# Side-chain changes in a minibinder for methylated-DNA--protein-cysteine methyltransferase

The target was a bacterial methylated-DNA--protein-cysteine methyltransferase.

Target sequence: MKTGWLESPIGLIQLEGTASGLAKVSFVSASEGMASEIPSELEEAAKQLTEYFAGDRSHFTIALAAEGTEFQKRVWKLLTQIPFGKTVSYQSMANRLGDPKVIRAAAAANGKNPIAILIPCHRVIGSDGSLTGYAGGLERKKWLLAHENPVKQTSLF

Starting binder sequence: MSELELLARYIRRWIEIARRRLAKYMKMPPTKENLEKIERYARLLIFYAEDLEEVLAEIAREARR

This is the structural model for those sequences.
């Protein structure tokens, strides 16, 4: 397991993984990281995240090796199907899992997402449009959504 | 350096990245693809600048405490 750090417009990102897959992407305080060279095992993930923030990438091709329960993995796989610039509700996510009564469990799994951005849990919002929660904080969730759909406020052009 | 000051520094770096990409494509032939990239980087630059303004305002508010 290798660890690297990436400076982003919304804070310091910690990457963890092996040559066979990315295991974790998380927001950390600046005191927890070192702005040093990225391990070779994480270079492509760091490159794709850089491209994402620079507006050059809307989807990722990195192998993911997230650890979790089988239910959590089903939720996270479903999340990867939400397109860049789109959102779904927690209710819609529960319906797609085949059981509308699992909405609480699905929301909990969404919040336990170990791989921020690449598993796009920020794209799940309340049916009323409320952001509800995000492991990286609601300000980062708001930022990511605006980044992915910046023209909504200026659609008159 | 505080967390907000570091965030402002990160945003300034990303502004410079967007500025350089915008300048690059403004020198290229005006194909549909290149014009779309120019629009994208210009919008991104505006987005980052607004974000930086909010972070700097928050730094200023904390300095008055």
């Amino acid at each position: 397991m290798k660890t690297g750090w990436l400076e982003s417009p919304i804070g310091l990102i910690q990457l963890e993984g092996t040559a066979s897959g990315l295991a974790k992407v998380s927001f950390v305080s600046a005191s927890e990281g070192m702005a040093s060279e990225i391990p070779s095992e994480l270079e492509e993930a760091a490159k794709q995240l850089t491209e994402y923030f620079a507006g050059d990438r809307s989807h990722f091709t990195i192998a993911l090796a997230a650890e979790g329960t089988e239910f959590q993995k089903r939720v996270w796989k479903l999340l990867t199907q939400i397109p860049f610039g789109k959102t779904v509700s927690y209710q819609s996510m529960a319906n797609r899992l085949g059981d509308p009564k699992v909405i609480r469990a699905a929301a909990a799994a969404n919040g336990k997402n170990p791989i921020a951005i690449l598993i796009p849990c920020h794209r799940v919002i309340g049916s009323d449009g409320s952001l509800t929660g995000y492991a990286g904080g609601l300000e980062r969730k708001k930022w990511l959504l605006a980044h992915e759909n910046p023209v909504k406020q200026t659609s008159l052009f | 350096m505080s967390e907000l000051e570091l965030l402002a520094r990160y945003i300034r770096r990303w502004i410079e990245i967007a500025r350089r990409r915008l300048a690059k494509y403004m020198k290229m032939p005006p194909t549909k693809e290149n014009l779309e990239k120019i629009e994208r980087y210009a919008r991104l630059l505006i987005f980052y600048a607004e974000d930086l303004e909010e972070v700097l305002a928050e730094i200023a508010r904390e300095a008055r405490r």

All structures and effects on binding described here were computed, and none was tested by experiment.

## Design 1: leucine 6 to tyrosine and arginine 13 to leucine

With these changes in the binder's first helix, the modelled interface improved. Tyr6 rested on target Ala30, as leucine had, while Leu13 gave up arginine's salt bridge to target Glu7 and only grazed that residue. Binder Glu3 also gained a hydrogen bond to target Ser29. A broader ring at position 6 may have helped seat the helix, but neither change was tried alone. Both were carried forward in the incumbent, the best design so far.

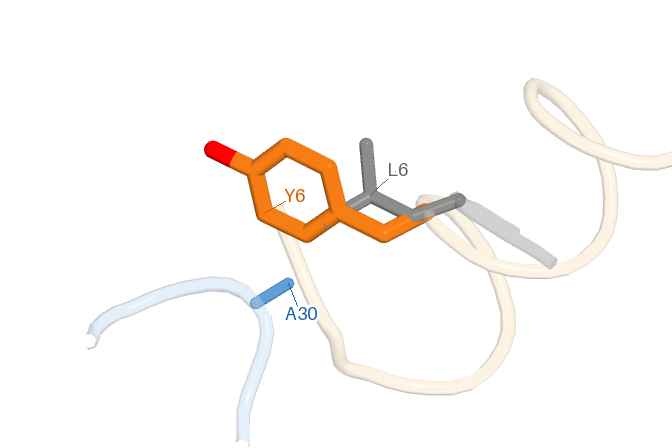
Leucine 6 to tyrosine beside target Ala30, with the old side chain in gray, the new one in orange and the target in blue. Dashes in these pictures mark polar contacts in a single prediction; the text counts only contacts that most of the models share.

## Design 2: tyrosine 10 to phenylalanine

Removing the hydroxyl from binder Tyr10 left the modelled interface essentially unchanged. Either ring lay against target Glu7, Gly11 and Leu12, suggesting that the aromatic surface mattered more than its polar tip. The incumbent kept tyrosine.

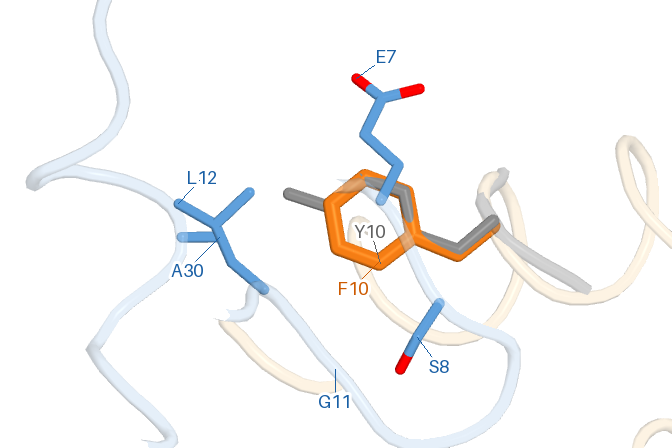
Tyrosine 10 to phenylalanine, with target Glu7, Gly11 and Leu12.

## Design 3: glutamate 3 to glutamine and phenylalanine 47 to leucine

The modelled interface deteriorated sharply under this pair, and neither change was kept. The binder could no longer be placed reliably. In the incumbent, Glu3 had hydrogen-bonded to target Ser29 and the Ala30 backbone, while Phe47, on the second helix, had covered target Trp143, Ala146 and His147. Losing the charge, the ring or both could have been responsible.

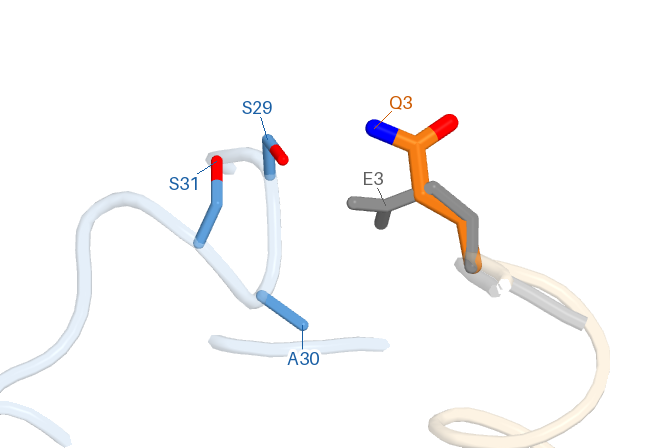
Glutamate 3 to glutamine near target Ser29, Ala30 and Ser31, with the variant laid onto the earlier pose.

## Design 4: tyrosine 41 to histidine and leucine 44 to phenylalanine

These second-helix changes made the modelled interface deteriorate. His41 preserved tyrosine's hydrogen bond to target Asp56 and added one to the Ala54 backbone. Phe44 reached beyond leucine's partner, target Ala54, to Gly55 and His147. Elsewhere, binder Tyr25 gained a hydrogen bond to target Asp56, and binder Arg40 lost touch with target Gly55. The contacts, mostly gains, did not readily explain the decline, and the incumbent stood.

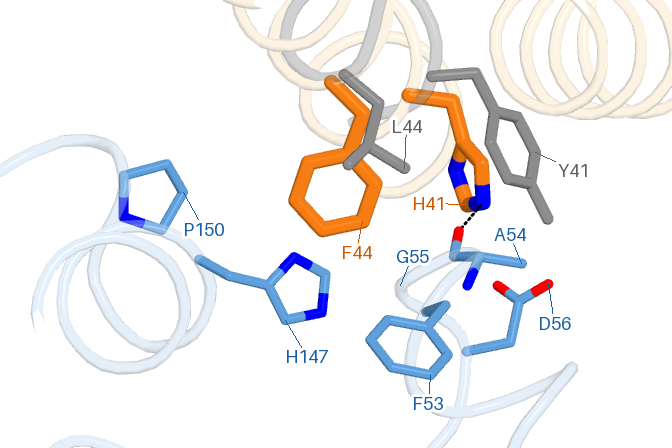
Tyrosine 41 to histidine and leucine 44 to phenylalanine, with target Ala54, Gly55, Asp56 and His147.

## Design 5: isoleucine 17 to methionine

Methionine at this first-helix position caused a large deterioration in the modelled interface and was dropped. Ile17 had made no consistent contact with the target, and the variant had no dependable bound arrangement, so contacts offered no explanation. Isoleucine may have supported the binder's own fold in a way that flexible methionine could not.

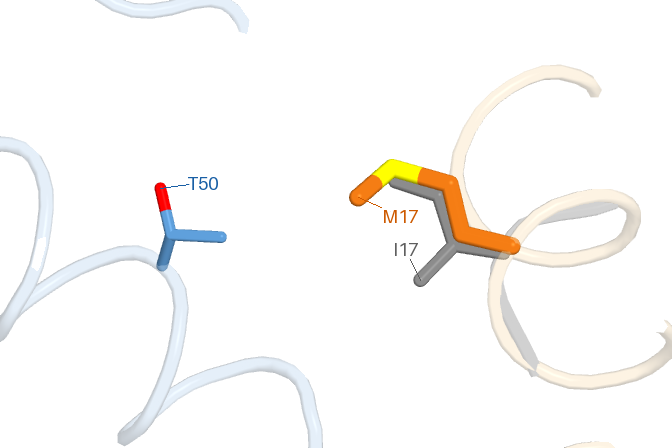
Isoleucine 17 to methionine near target Thr50, with the variant superimposed on the earlier pose.

## Design 6: leucine 4 to phenylalanine and tyrosine 10 to phenylalanine

With phenylalanine at both first-helix positions, the modelled interface deteriorated greatly, and the pair was discarded. Position 4 had no stable target contact before or after. Phe10 kept tyrosine's partners and added target Ala30, while binder Arg43 met target Lys152. Since Phe10 alone had been neutral, the result pointed to Phe4 or the combination, though the contacts did not show why.

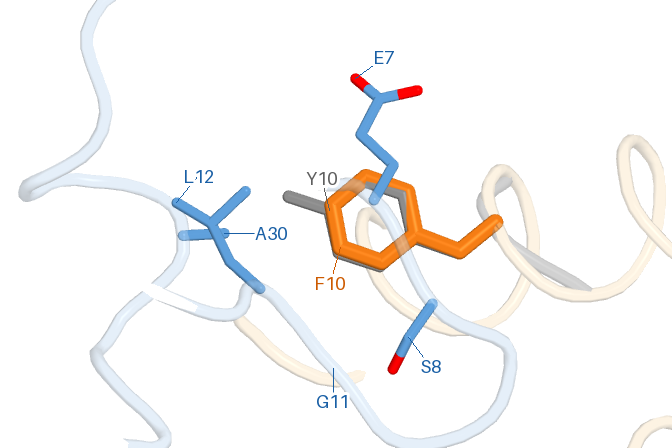
Tyrosine 10 to phenylalanine among target Glu7, Gly11, Leu12 and Ala30.

## Design 7: glutamate 3 to lysine and leucine 7 to methionine

A severe deterioration of the modelled interface followed these first-helix changes, so the incumbent remained. The variant's position on the target was uncertain. Lysine reversed the charge beside target Ser29 and Ala30 and could not accept hydrogen bonds with its side chain; methionine replaced the leucine touching target Ile10. Together with design 3, this suggested that binder Glu3 mattered, although it was never changed alone.

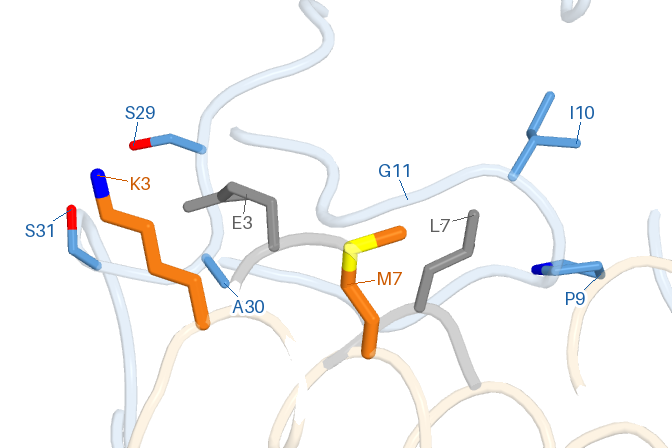
Glutamate 3 to lysine and leucine 7 to methionine, with target Ile10, Ser29 and Ala30.

## Design 8: arginine 21 to serine

The modelled interface held about level when this first-helix arginine became serine. Its salt bridge to target Asp56 disappeared, and Ser21 found no lasting partner. The bridge therefore seemed dispensable, as can happen when water competes for charged groups. The incumbent retained arginine.

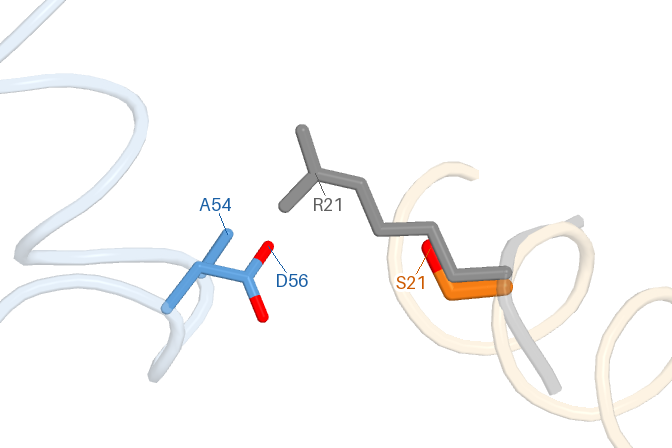
Arginine 21 to serine, with target Ala54 and Asp56.

## Design 9: isoleucine 46 to aspartate

Aspartate at this second-helix position made the modelled interface deteriorate drastically, and it was not kept. Ile46 had not steadily touched the target, yet no trustworthy placement emerged without it. Aspartate is charged and poorly suited to the middle of a helix, so disruption of the binder's fold was a plausible cause.

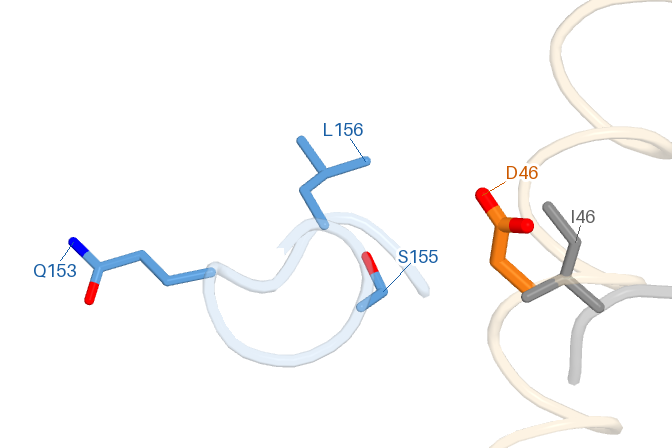
Isoleucine 46 to aspartate, with target Gln153, Ser155 and Leu156.

## Design 10: tyrosine 10 to phenylalanine and tryptophan 14 to tyrosine

These aromatic exchanges in the first helix left the modelled interface much as it was. Phe10 kept the same partners. Like tryptophan, Tyr14 hydrogen-bonded to the target's Glu7 backbone and nestled against Ser8, Pro9, Thr50, Phe53 and Ala54, so either ring appeared to suit this site. Binder Arg40 and Leu44 lost contact with target Gly55 and Ala54, respectively. Neither change was adopted.

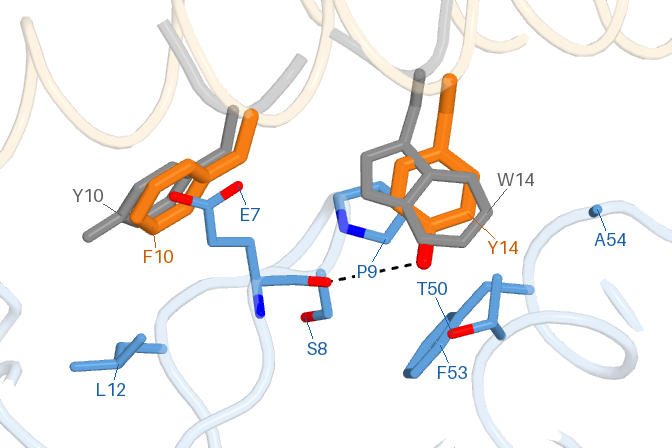
Tyrosine 10 to phenylalanine and tryptophan 14 to tyrosine, with target Glu7, Pro9, Leu12 and Phe53.

## Design 11: aspartate 51 to histidine

Histidine at this second-helix position improved the modelled interface. Asp51 had hydrogen-bonded to target Trp143; His51 lay against that residue and hydrogen-bonded to the backbone of target Pro9. A ring capable of both packing and hydrogen bonding probably suited this largely nonpolar patch better than a small, charged carboxylate. This design became the incumbent.

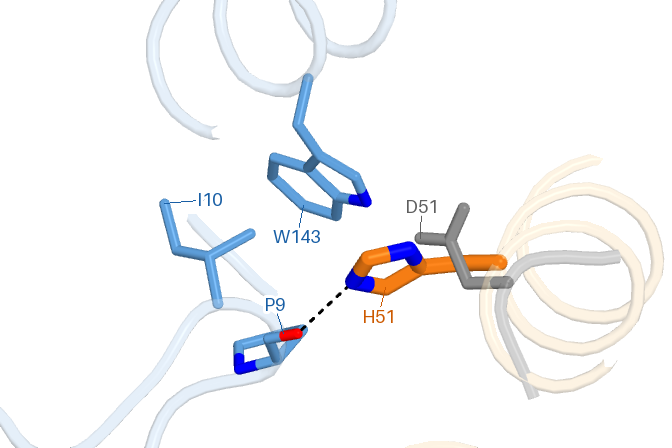
Aspartate 51 to histidine, with target Pro9, Ile10 and Trp143.

## Design 12: arginine 40 to serine

When this second-helix arginine was shortened to serine, the modelled interface deteriorated steeply. In the incumbent, Arg40 had formed a hydrogen bond to the target's Gly55 backbone and a salt bridge with Asp56. Ser40 instead touched target Pro150, and the binder shifted. Unlike binder Arg21, Arg40 appeared to anchor the binder to this loop through its reach and charge, and it was retained.

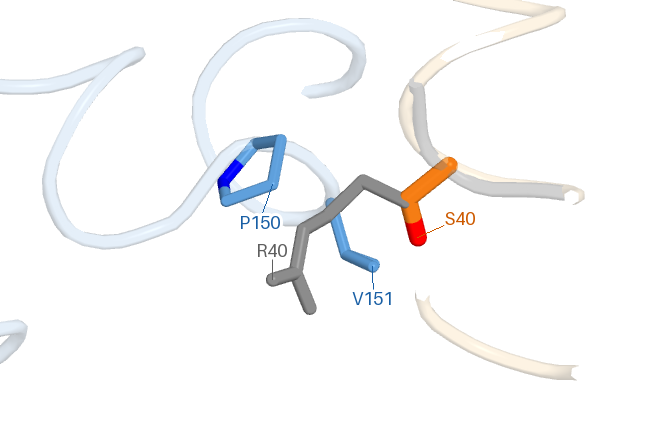
Arginine 40 to serine near target Pro150 and Val151, with the old binder laid onto the new pose.

## Design 13: tryptophan 14 to tyrosine and alanine 18 to valine

The modelled interface improved with this first-helix pair, and both changes entered the incumbent. Tyr14 preserved tryptophan's contacts except with target Ala54, which Val18 now covered; alanine had made no steady contact. Binder Leu13, Arg21 and His51 also settled against target Glu7, Asp56 and Pro9, respectively. The smaller ring and its larger neighbour one helical turn away may have complemented each other, but their contributions were not separated.

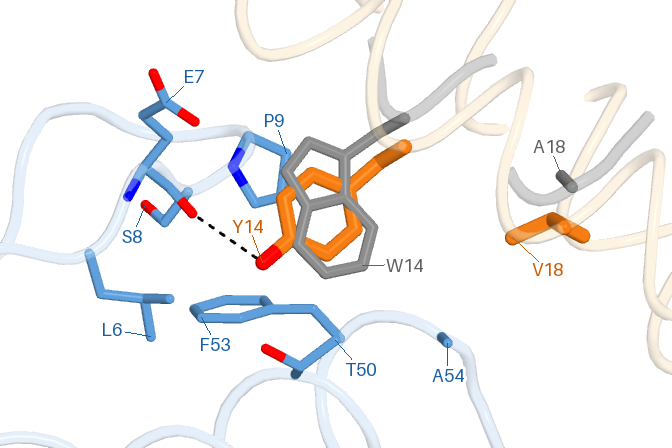
Tryptophan 14 to tyrosine and alanine 18 to valine, with target Glu7, Pro9, Thr50, Phe53 and Ala54.

## Design 14: leucine 7 to valine and tyrosine 14 to histidine

Shrinking both first-helix residues made the modelled interface deteriorate severely, and the incumbent stayed. No convincing bound arrangement was found. Valine may have fallen short of target Ile10, which leucine had reached, or the smaller, more polar histidine may have fitted poorly against target Pro9 and Phe53.

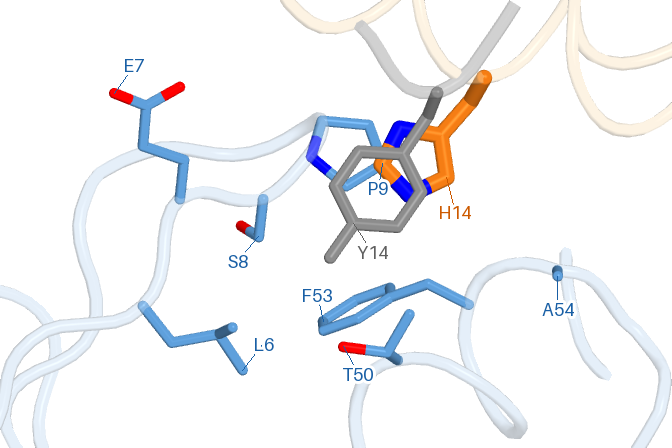
Tyrosine 14 to histidine, with target Glu7, Pro9, Thr50 and Phe53.

## Design 15: leucine 13 to arginine and tyrosine 14 to tryptophan

Restoring these starting residues made little difference to the modelled interface. Arg13 replaced leucine's packing against target Glu7 with a salt bridge, and Trp14 reclaimed target Ala54 from binder Val18. Binder Arg21 moved its packing from target Asp56 to Ala54, and binder His51 lost a hydrogen bond that it made to target Trp143 in the incumbent. Gains and losses apparently balanced, and the reversions were not kept.

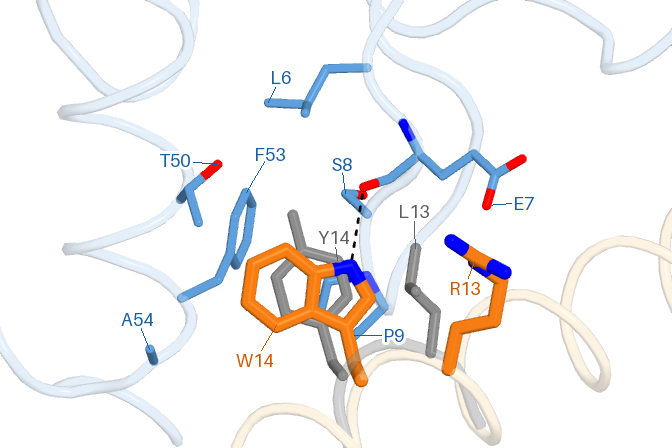
Leucine 13 to arginine and tyrosine 14 to tryptophan, with target Glu7, Pro9, Phe53 and Ala54.

## Design 16: arginine 21 to lysine

With lysine at binder position 21, the modelled interface was about the same. Also long and positively charged, lysine reproduced arginine's packing and salt bridge with target Asp56. Like the earlier serine, it suggested a tolerant position. Arginine stayed in the incumbent.

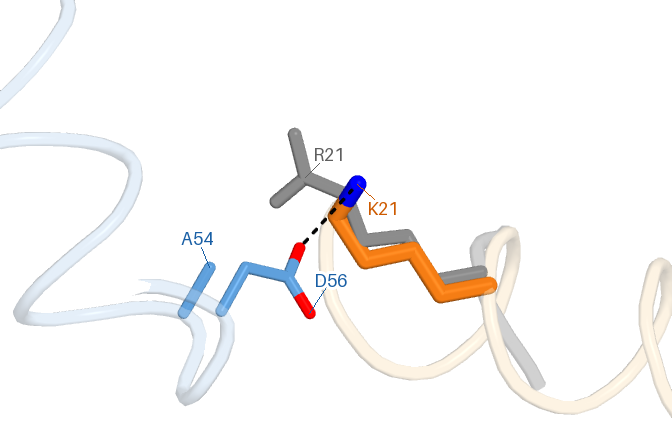
Arginine 21 to lysine beside target Ala54 and Asp56.

## Design 17: tyrosine 14 to alanine and phenylalanine 47 to methionine

Removing a ring from each helix caused the modelled interface to deteriorate greatly, and the design was set aside. Ala14 touched only target Pro9, losing the hydrogen bond to the Glu7 backbone and the packing against Ser8, Thr50 and Phe53. Met47 kept all of phenylalanine's partners.

Other contacts rearranged: binder Arg9 formed a salt bridge with target Glu7, binder Arg43 met target Pro150, and binder Leu44 moved from target Ala54 to His147, while binder Leu13 and His51 lost packing against target Glu7 and Pro9. The space left at position 14 seemed the likelier cause, although Met47 could have contributed.

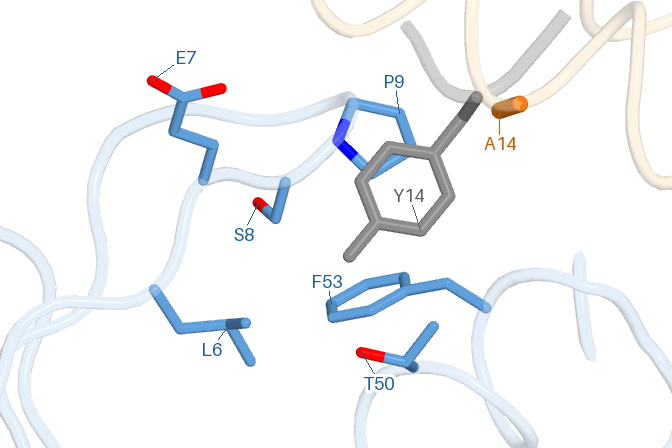
Tyrosine 14 to alanine, with target Glu7, Ser8, Pro9, Thr50 and Phe53.

## Design 18: tyrosine 6 to phenylalanine and tyrosine 10 to phenylalanine

Without these first-helix hydroxyls, the modelled interface remained comparable. Phe6 still rested on target Ala30, and Phe10 added target Met34 to its contacts with Glu7, Gly11 and Leu12. The rings alone appeared sufficient, and the incumbent was unchanged.

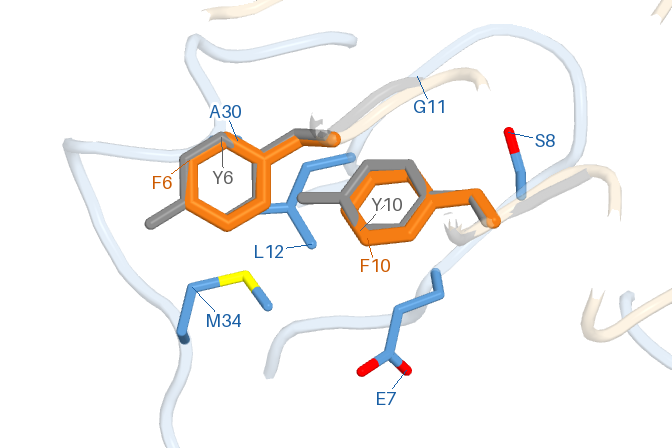
Tyrosine 6 to phenylalanine and tyrosine 10 to phenylalanine, with target Glu7, Leu12, Ala30 and Met34.

## The final design

Design 13 was the best overall, with a confidently modelled interface that was greatly improved over the start. It carried leucine 6 to tyrosine, arginine 13 to leucine, tryptophan 14 to tyrosine, alanine 18 to valine and aspartate 51 to histidine.

Final binder sequence: MSELEYLARYIRLYIEIVRRRLAKYMKMPPTKENLEKIERYARLLIFYAEHLEEVLAEIAREARR

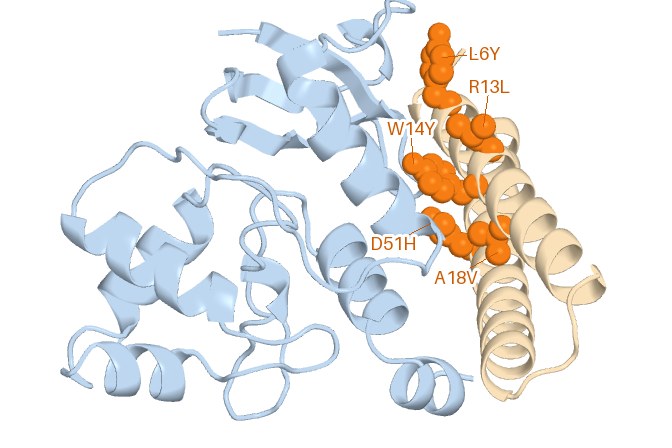
The whole final complex, with the target in pale blue, the binder in pale orange and side chains that differ from the start as orange spheres.

## What this target wants from a binder

On the binder's first helix, the predictions favored tyrosine or tryptophan at position 14: a large ring that could cover target Pro9 and Phe53 while hydrogen-bonding to the Glu7 backbone. Tyrosine or phenylalanine served at positions 6 and 10. The best model also placed Glu3 by target Ser29 and Ala30, Leu7 on target Ile10 and Val18 on target Ala54, though the evidence for these came only from paired changes. Position 21 was tolerant, and position 13 did not appear to need its salt bridge.

On the second helix, single changes supported a long, positive arginine at 40 for target Gly55 and Asp56, and histidine over aspartate at 51 for target Pro9 and Trp143. Paired changes favored keeping binder Tyr41, Leu44 and Phe47. Binder Ile11 and Tyr48 also contacted target Pro9 but were never varied.

The predictions argued against shortening binder Arg40 and, less directly, against small residues at 14, loss of the acid at 3 or phenylalanine at 4. They also favored preserving binder Ile17 and Ile46, whose replacements were very costly even though neither isoleucine steadily touched the target.